# Designing a minibinder for a bacterial DUF5615 protein

An arginine sits in the middle of a strand on our target, a bacterial DUF5615 domain-containing protein, with another arginine two positions away on either side. A 63-residue minibinder is modelled against this strand. The structures and binding effects described here all come from computation, and none has been measured.

Target sequence: MKILVDVNLTPRWVGFLGEHGLVAVHWSSLGALNAKDEELLEAAIRGEYVLLTHDQDMGTLLALKQTTQPSVVLLRTSDLRPEVVGPKLVSILNDLREDLQAGALVVVEDERIRLRRLPI

Starting binder: QEEAFRKLRRMFGPDAPIRPIRINGKEHYQAVARKGDRNFLIIYDPERDEFTIYLDSAYRLLQ

In silico complex, binder last:
């Protein structure tokens, strides 16, 4: 499982995830900083990434496209810093690995996780 | 109803206790799952095919 970090999340996520055994890249290393959401989704499919994002519009786009890939993990926690939410996120990624490999939208909130299998 | 039990048992284990509940007049399913030493309350919405997993063991579980 490889992680694509959306442009709106800190690039420090790459180092954090790597320290926890998860391969990750930040969008800034792959494409333009003003890329549209569709471009990120297409890149995640081509590269076999799980997309990590804070942008709620990504969930809407998945619903509109009716695709089974890519999986998206949407961070909706009160703090987005890797040192704060990162240990919880790593645990979730490992626990939900099979669902994320099959195609899922995972929404991470402070006290709960919502999971839907794609298409949504 | 049987499909919802199957999905919950596949995801959270064959022994997870499951009961039907109603939320805002719509049928949902409540399950409790164990992972390690932690209990998780799960609410499954079959209309949306959505699992809500509560991470705080302080949530009161129906016995």
């Amino acid at each position: 499982m490889k992680i694509l970090v959306d442009v709106n999340l800190t690039p420090r996520w790459v180092g954090f995830l790597g320290e926890h055994g998860l391969v990750a890249v930040h969008w800034s290393s792959l494409g333009a900083l003003n890329a549209k959401d569709e471009e990120l989704l297409e890149a995640a499919i081509r590269g076999e990434y799980v997309l990590l994002t804070h942008d709620q519009d990504m969930g809407t786009l998945l619903a509109l496209k009716q695709t089974t890939q890519p999986s998206v993990v949407l961070l909706r926690t009160s703090d987005l810093r890797p040192e704060v939410v990162g240990p919880k996120l790593v645990s979730i990624l490992n626990d939900l690995r099979e669902d994320l490999q099959a195609g899922a939208l995972v929404v991470v909130e402070d006290e709960r996780i919502r999971l839907r299998r794609l298409p949504i | 109803q049987e499909e919802a039990f199957r999905k919950l048992r596949r995801m959270f284990g064959p022994d997870a206790p499951i009961r039907p509940i109603r939320i805002n007049g719509k049928e949902h399913y409540q399950a409790v799952a164990r992972k390690g030493d932690r209990n998780f309350l799960i609410i499954y919405d079959p209309e949306r095919d959505e699992f809500t997993i509560y991470l705080d063991s302080a949530y009161r579980l129906l016995q």

That central arginine is R114, flanked by R112 and R116. The binder's fourth strand pairs with this stretch, its F51 and I53 making backbone hydrogen bonds to target L115 and I113. Each step below edits the parent sequence, meaning the best design so far. Edits are always on the binder.

1. I53W and L55F enlarge a strand residue bonded to target I113 and a loop residue that touches target K88 and I113 and bonds to E111's backbone. Is binding diminished in this variant? Prediction: yes, diminished. The backbone bonds survive, W53 lies against target L96, I113 and L115, and F55 extends along D110 to R112. The added contact brings no benefit, perhaps because one or both rings fit awkwardly.

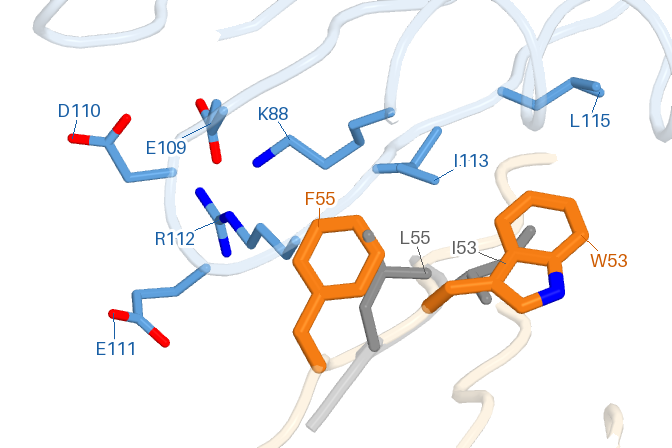
I53W and L55F are shown with target K88, E111, I113 and L115, with old side chains gray, new ones orange and target residues blue. Dashes in these pictures mark polar contacts in a single prediction; the text follows the consensus of the predictions, so the two can differ.

2. F51A removes the ring resting on target L115, while D56Y replaces a loop residue that grazes target E111. What does the pair do to affinity? Prediction: it lowers it. A51 keeps only its backbone bond, Y56 finds no lasting contact, and binder L55 loses its bond to E111. Stripping hydrophobic cover from L115 is a plausible cause, though the edits are not separated.

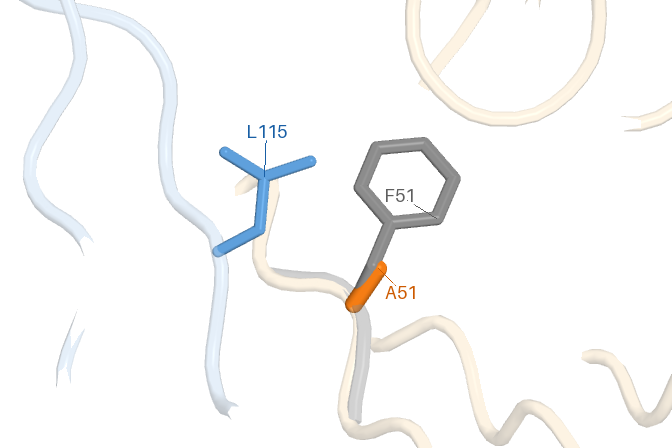
F51A is shown beside target L115.

3. D49P changes a strand residue that brushes target L115 to R117, and L55I reshapes the leucine contacting target K88, E111 and I113. Is the interaction likely to be reinforced? Prediction: no, likely undermined. I55 retains only I113 and binder T52 leaves target R114, although binder K7 gains a salt bridge to target D99. Proline may distort the pairing strand, but either edit could be responsible.

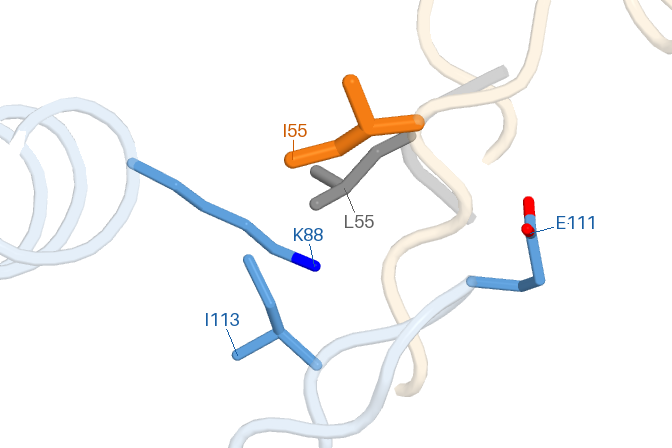
L55I is shown with target K88, E111 and I113.

4. M11K replaces a helix methionine touching target L115. R48I replaces a loop arginine that makes a backbone hydrogen bond to target R116 and sits near the positive charges of R114 and R116. Is binding diminished? Prediction: no, it is enhanced, and this becomes the parent sequence. K11 still touches L115 and adds a salt bridge to target D99, while I48 keeps the backbone bond without the repulsion. Better charge matching probably helps, through either edit or both.

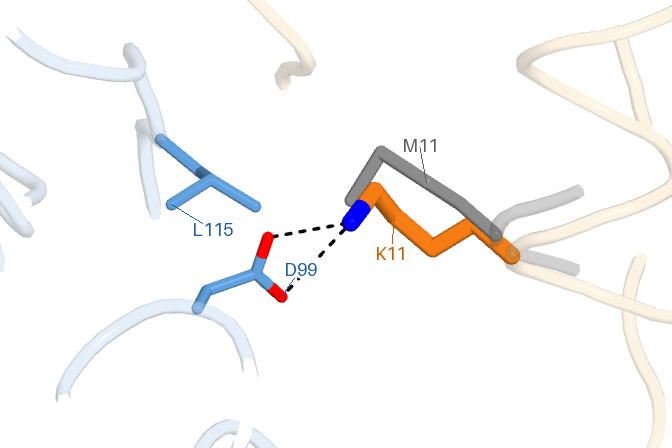
M11K is shown with target D99 and L115.

5. V32L alters a second-strand residue with no stable target contact, I48R restores arginine by target R116, and L55P replaces the leucine lying against target K88, E111 and R112. What happens to affinity? Prediction: it stays about the same, so the parent sequence stands. The like charges meet again and P55 loses the E111 backbone bond, but R48 leans on R116 and binder R38 gains a salt bridge to target D95. Gains and losses may cancel.

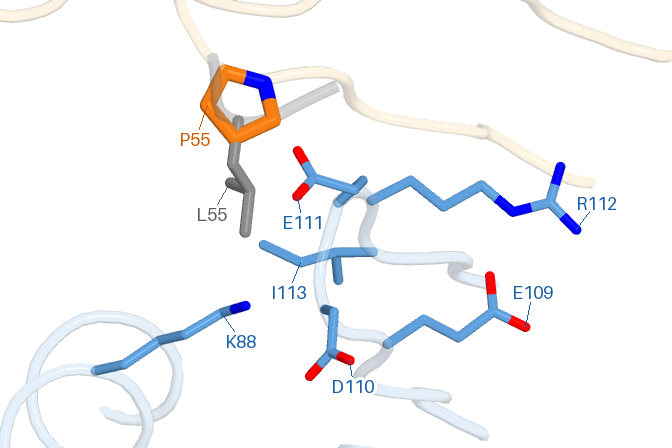
L55P is shown with target K88 and E109 to I113.

6. N39P and I42V change third-strand residues that have no regular contact with the target. Are they likely to reinforce the interaction? Prediction: yes, likely reinforced, and both are carried forward. Neither new residue engages the target, so the contacts do not explain the gain. An effect on the binder's own fold is possible.

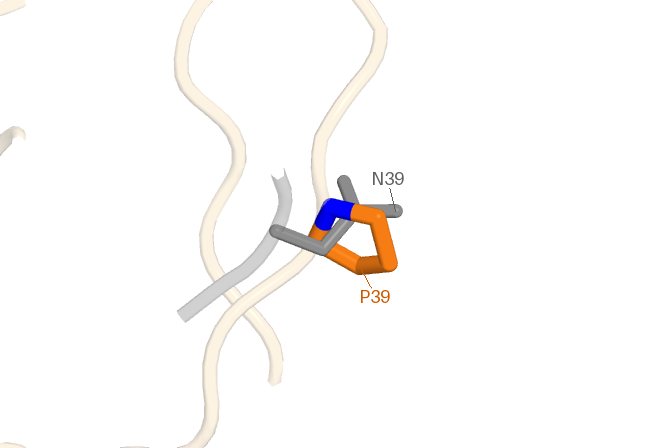
N39P is shown, with no target residue close enough to draw.

7. E50D shortens the strand glutamate that lies against target R114 and R116 and forms a salt bridge with R114. Y59Q and L61K change loop residues outside the interface. Is binding diminished in this variant? Prediction: yes, greatly diminished. D50 keeps the salt bridge and the R116 contact but no longer nestles against R114, and binder I48 loses its bond to R116. Glutamate's reach may matter alongside its charge, though the loop edits could contribute.

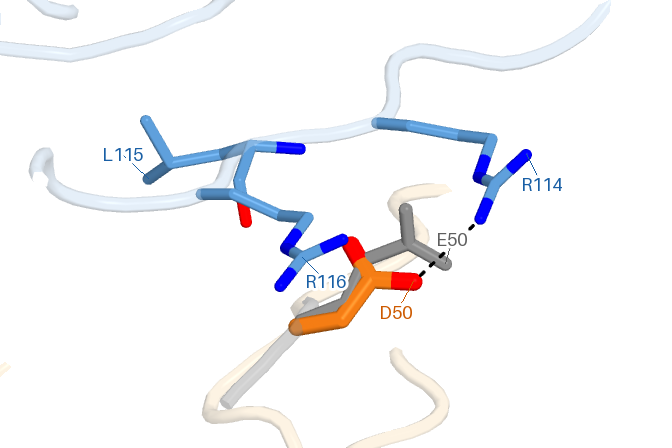
E50D is shown with target R114, L115 and R116.

8. E50K reverses the charge facing target R114 and R116, and T52M replaces the strand threonine resting against target R112 and R114. What do these edits do to affinity? Prediction: they lower it sharply. K50 touches only R116, with no salt bridge, and M52 merely skims the target. A positive charge among arginines is probably costly, and the lost threonine contacts may add to the damage.

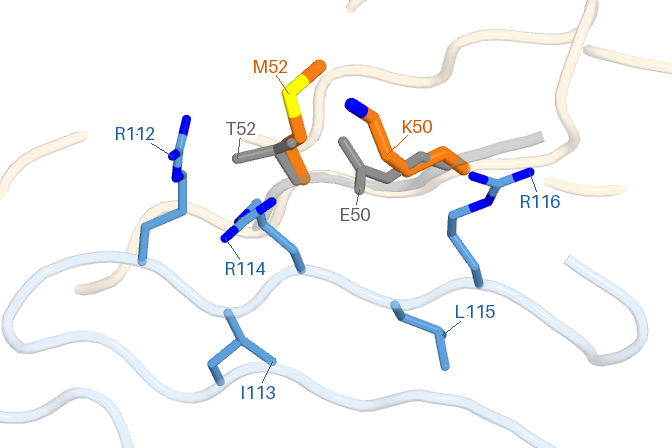
E50K and T52M are shown along target R112 to R116.

9. T52F puts a ring where threonine meets target R112 and R114, while R60Y and L61W change loop residues that lack lasting target contacts. Is the interaction likely to be reinforced? Prediction: no, likely undermined. F52 still meets both arginines, binder Y54 gains a hydrogen bond to R112, and binder I48 loses packing against target R116. These mixed changes offer no clear explanation.

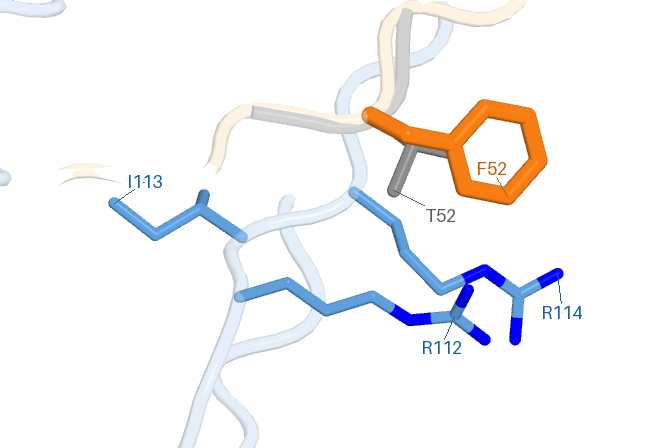
T52F is shown with target R112, I113 and R114.

10. F5V in the first helix and D56N in the last loop replace residues with no consistent target contact in the parent sequence. Is binding diminished? Prediction: no, it is essentially unchanged, and the edits are not kept. Neither new residue engages the target, which fits the neutral result.

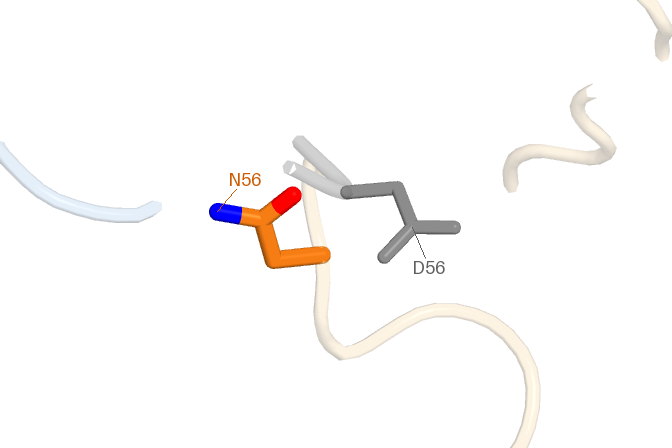
D56N is shown, with no target residue within drawing range.

11. E2F and R10A change helix residues outside the interface. L55P replaces the leucine now touching target K88, E111 and I113 and bonded to E111's backbone. What does this trio do to affinity? Prediction: it raises it, giving a new parent sequence. P55 touches only I113, F2 and A10 stay out of the interface, and binder K11 now sits near the like charge of target R117. These contacts do not account for the gain. Proline might stiffen the loop, but it also appeared in neutral step 5 and cannot take sole credit.

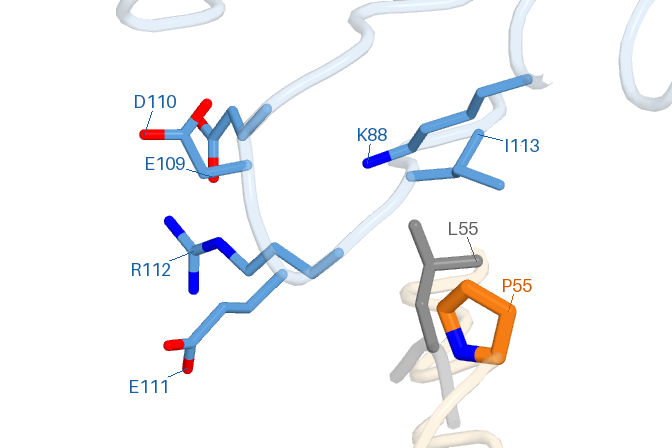
L55P is shown beside target K88 and E109 to I113.

12. Y29F and V32E alter second-strand residues that hold no stable contact with the target. Are they likely to reinforce the interaction? Prediction: no, likely undermined. Neither gains a contact, binder K35 loses a hydrogen bond to target S91, and binder K11 is no longer near target R117. Glutamate favors strands less than valine does, so it may unsettle the strand carrying K35.

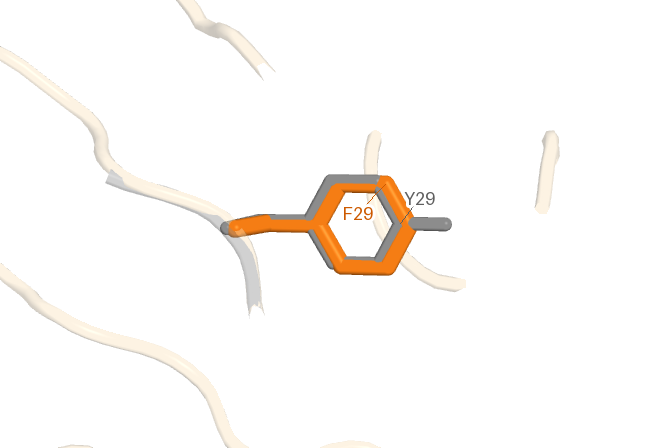
Y29F is shown, with no target residue near enough to include.

13. I18P in the first strand, Q30Y in the second and D56N in the last loop all replace residues without a regular target partner. Is binding diminished in this variant? Prediction: yes, severely. The only contact change is that binder K11 parts from target R117, which does not explain the drop. Because D56N was tolerated in step 10, a disturbance of the binder's sheet by I18P or Q30Y seems more plausible.

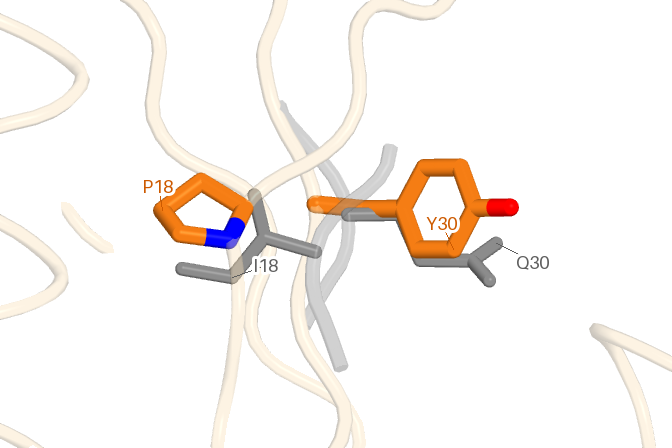
I18P and Q30Y are shown, with no target residue close enough to draw.

14. E27L in the second strand and S57L in the last loop swap polar residues outside the interface for leucines. What does that do to affinity? Prediction: it lowers it. Neither leucine settles on the target, and binder K11 again parts from target R117. The contacts leave this loss unexplained.

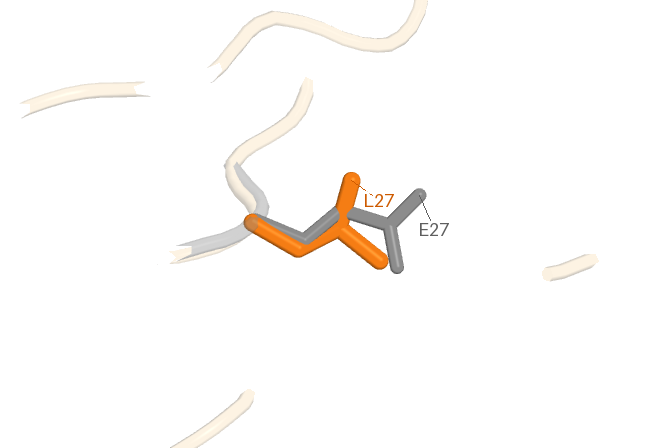
E27L is shown, with no target residue within drawing range.

15. Y29F and Q30Y change second-strand neighbors, neither in sustained contact with the target. Is the interaction likely to be reinforced? Prediction: no, likely undermined, and by a wide margin. Both stay out of the interface, while binder T52 loses target R114 and binder K11 parts from target R117. Q30Y is shared with the large loss in step 13, hinting at an indirect effect through the fold, though it is not tested alone.

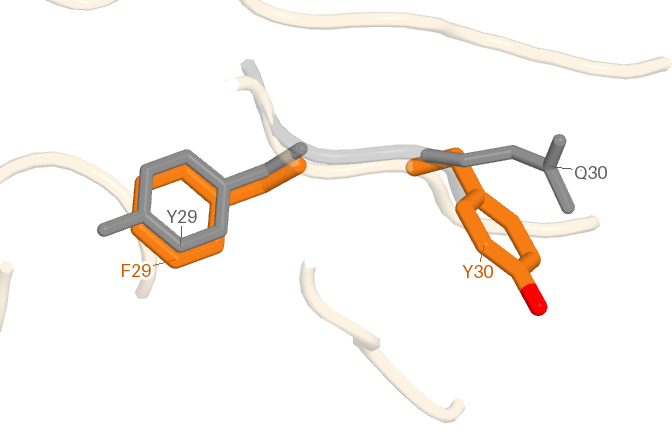
Y29F and Q30Y are shown, with no target residue near enough to include.

16. F51H makes the ring on target L115 more polar, and Y54F removes the hydroxyl from the ring on target R112. Is binding diminished? Prediction: yes, greatly diminished. F54 still rests on R112, whereas H51 keeps its backbone bond but loses the side-chain contact with L115. Alanine did the same in step 2, suggesting that L115 needs a substantial hydrophobic partner.

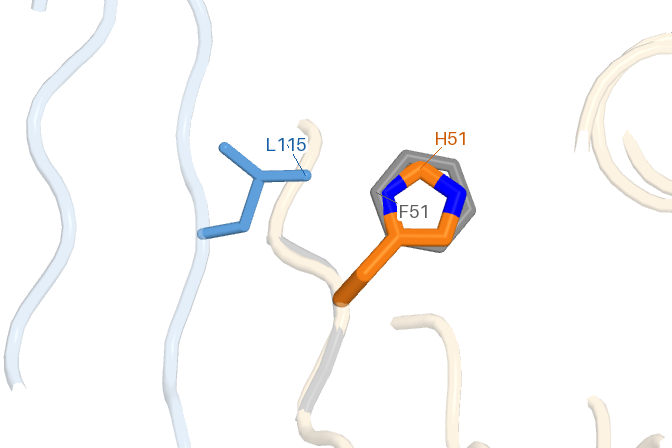
F51H is shown beside target L115.

17. K11E reverses the charge paired with target D99, and E50F removes the charge paired with target R114. What do they do to affinity? Prediction: they lower it drastically. The binder cannot be placed reliably, so no new contacts can be read. Removing the partners of D99 and R114 together is a likely cause.

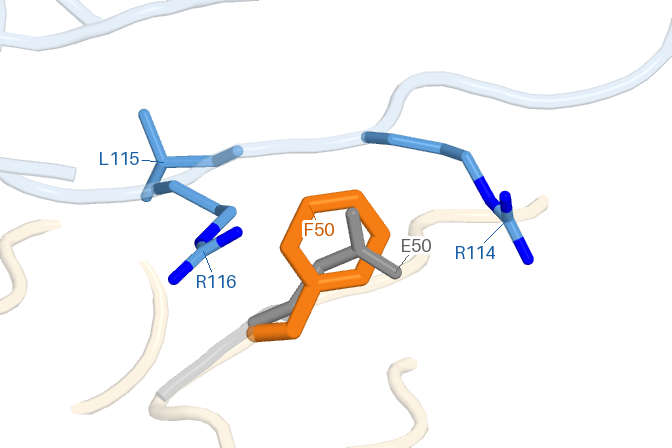
E50F is shown with target R114, L115 and R116.

18. I48W and I53W enlarge the isoleucines whose backbones bond to target R116 and I113. Are they likely to reinforce the interaction? Prediction: no, likely undermined, and badly. W48 leans on R116 and W53 reaches target L96, I113 and L115, but binder E50 loses its salt bridge to R114 and binder K11 leaves L115 and R117. The bulk may displace more useful contacts, and I53W was also part of the loss in step 1.

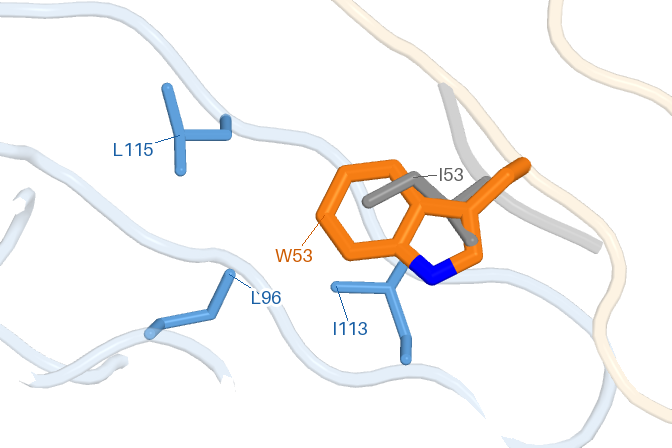
I53W is shown with target L96, I113 and L115.

The best design is the parent sequence from step 11, carrying E2F, R10A, M11K, N39P, I42V, R48I and L55P. It is predicted to bind far better than the starting binder, and its interface is modelled with confidence.

Final binder: QFEAFRKLRAKFGPDAPIRPIRINGKEHYQAVARKGDRPFLVIYDPEIDEFTIYPDSAYRLLQ

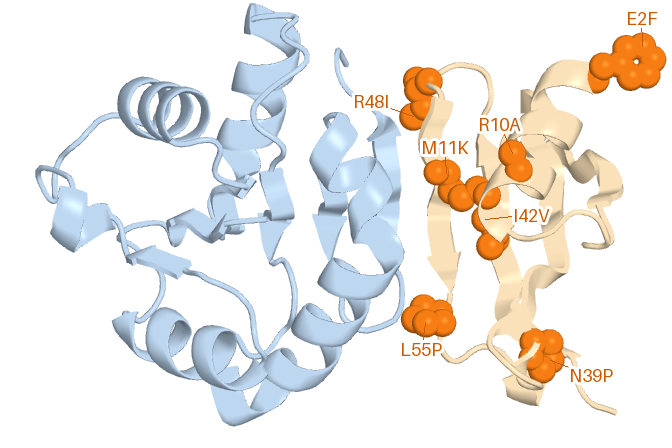
The final complex is shown with the target pale blue, the binder pale orange and the side chains that differ from the start as orange spheres.

For this target, the predictions favor a paired strand with well-matched charges around it. Binder positions 51 and 53 supply the backbone bonds, with a hydrophobic phenylalanine at 51 covering target L115 and isoleucine preferred to tryptophan at 53. Facing the target's arginines, they favor a full-length glutamate at 50, threonine at 52, an aromatic ring at 54 and an uncharged isoleucine at 48. Binder lysines at 11 and 35 meet target D99 and D95, and proline is acceptable at 55 beside target I113.

The predictions disfavor shortening or reversing the charge-bearing side chain at 50, putting a small or polar residue at 51, and adding large rings just to gain contact. They also suggest care with the binder's supporting strands, particularly position 30. Since every step combines edits, these preferences for individual residues remain inferences.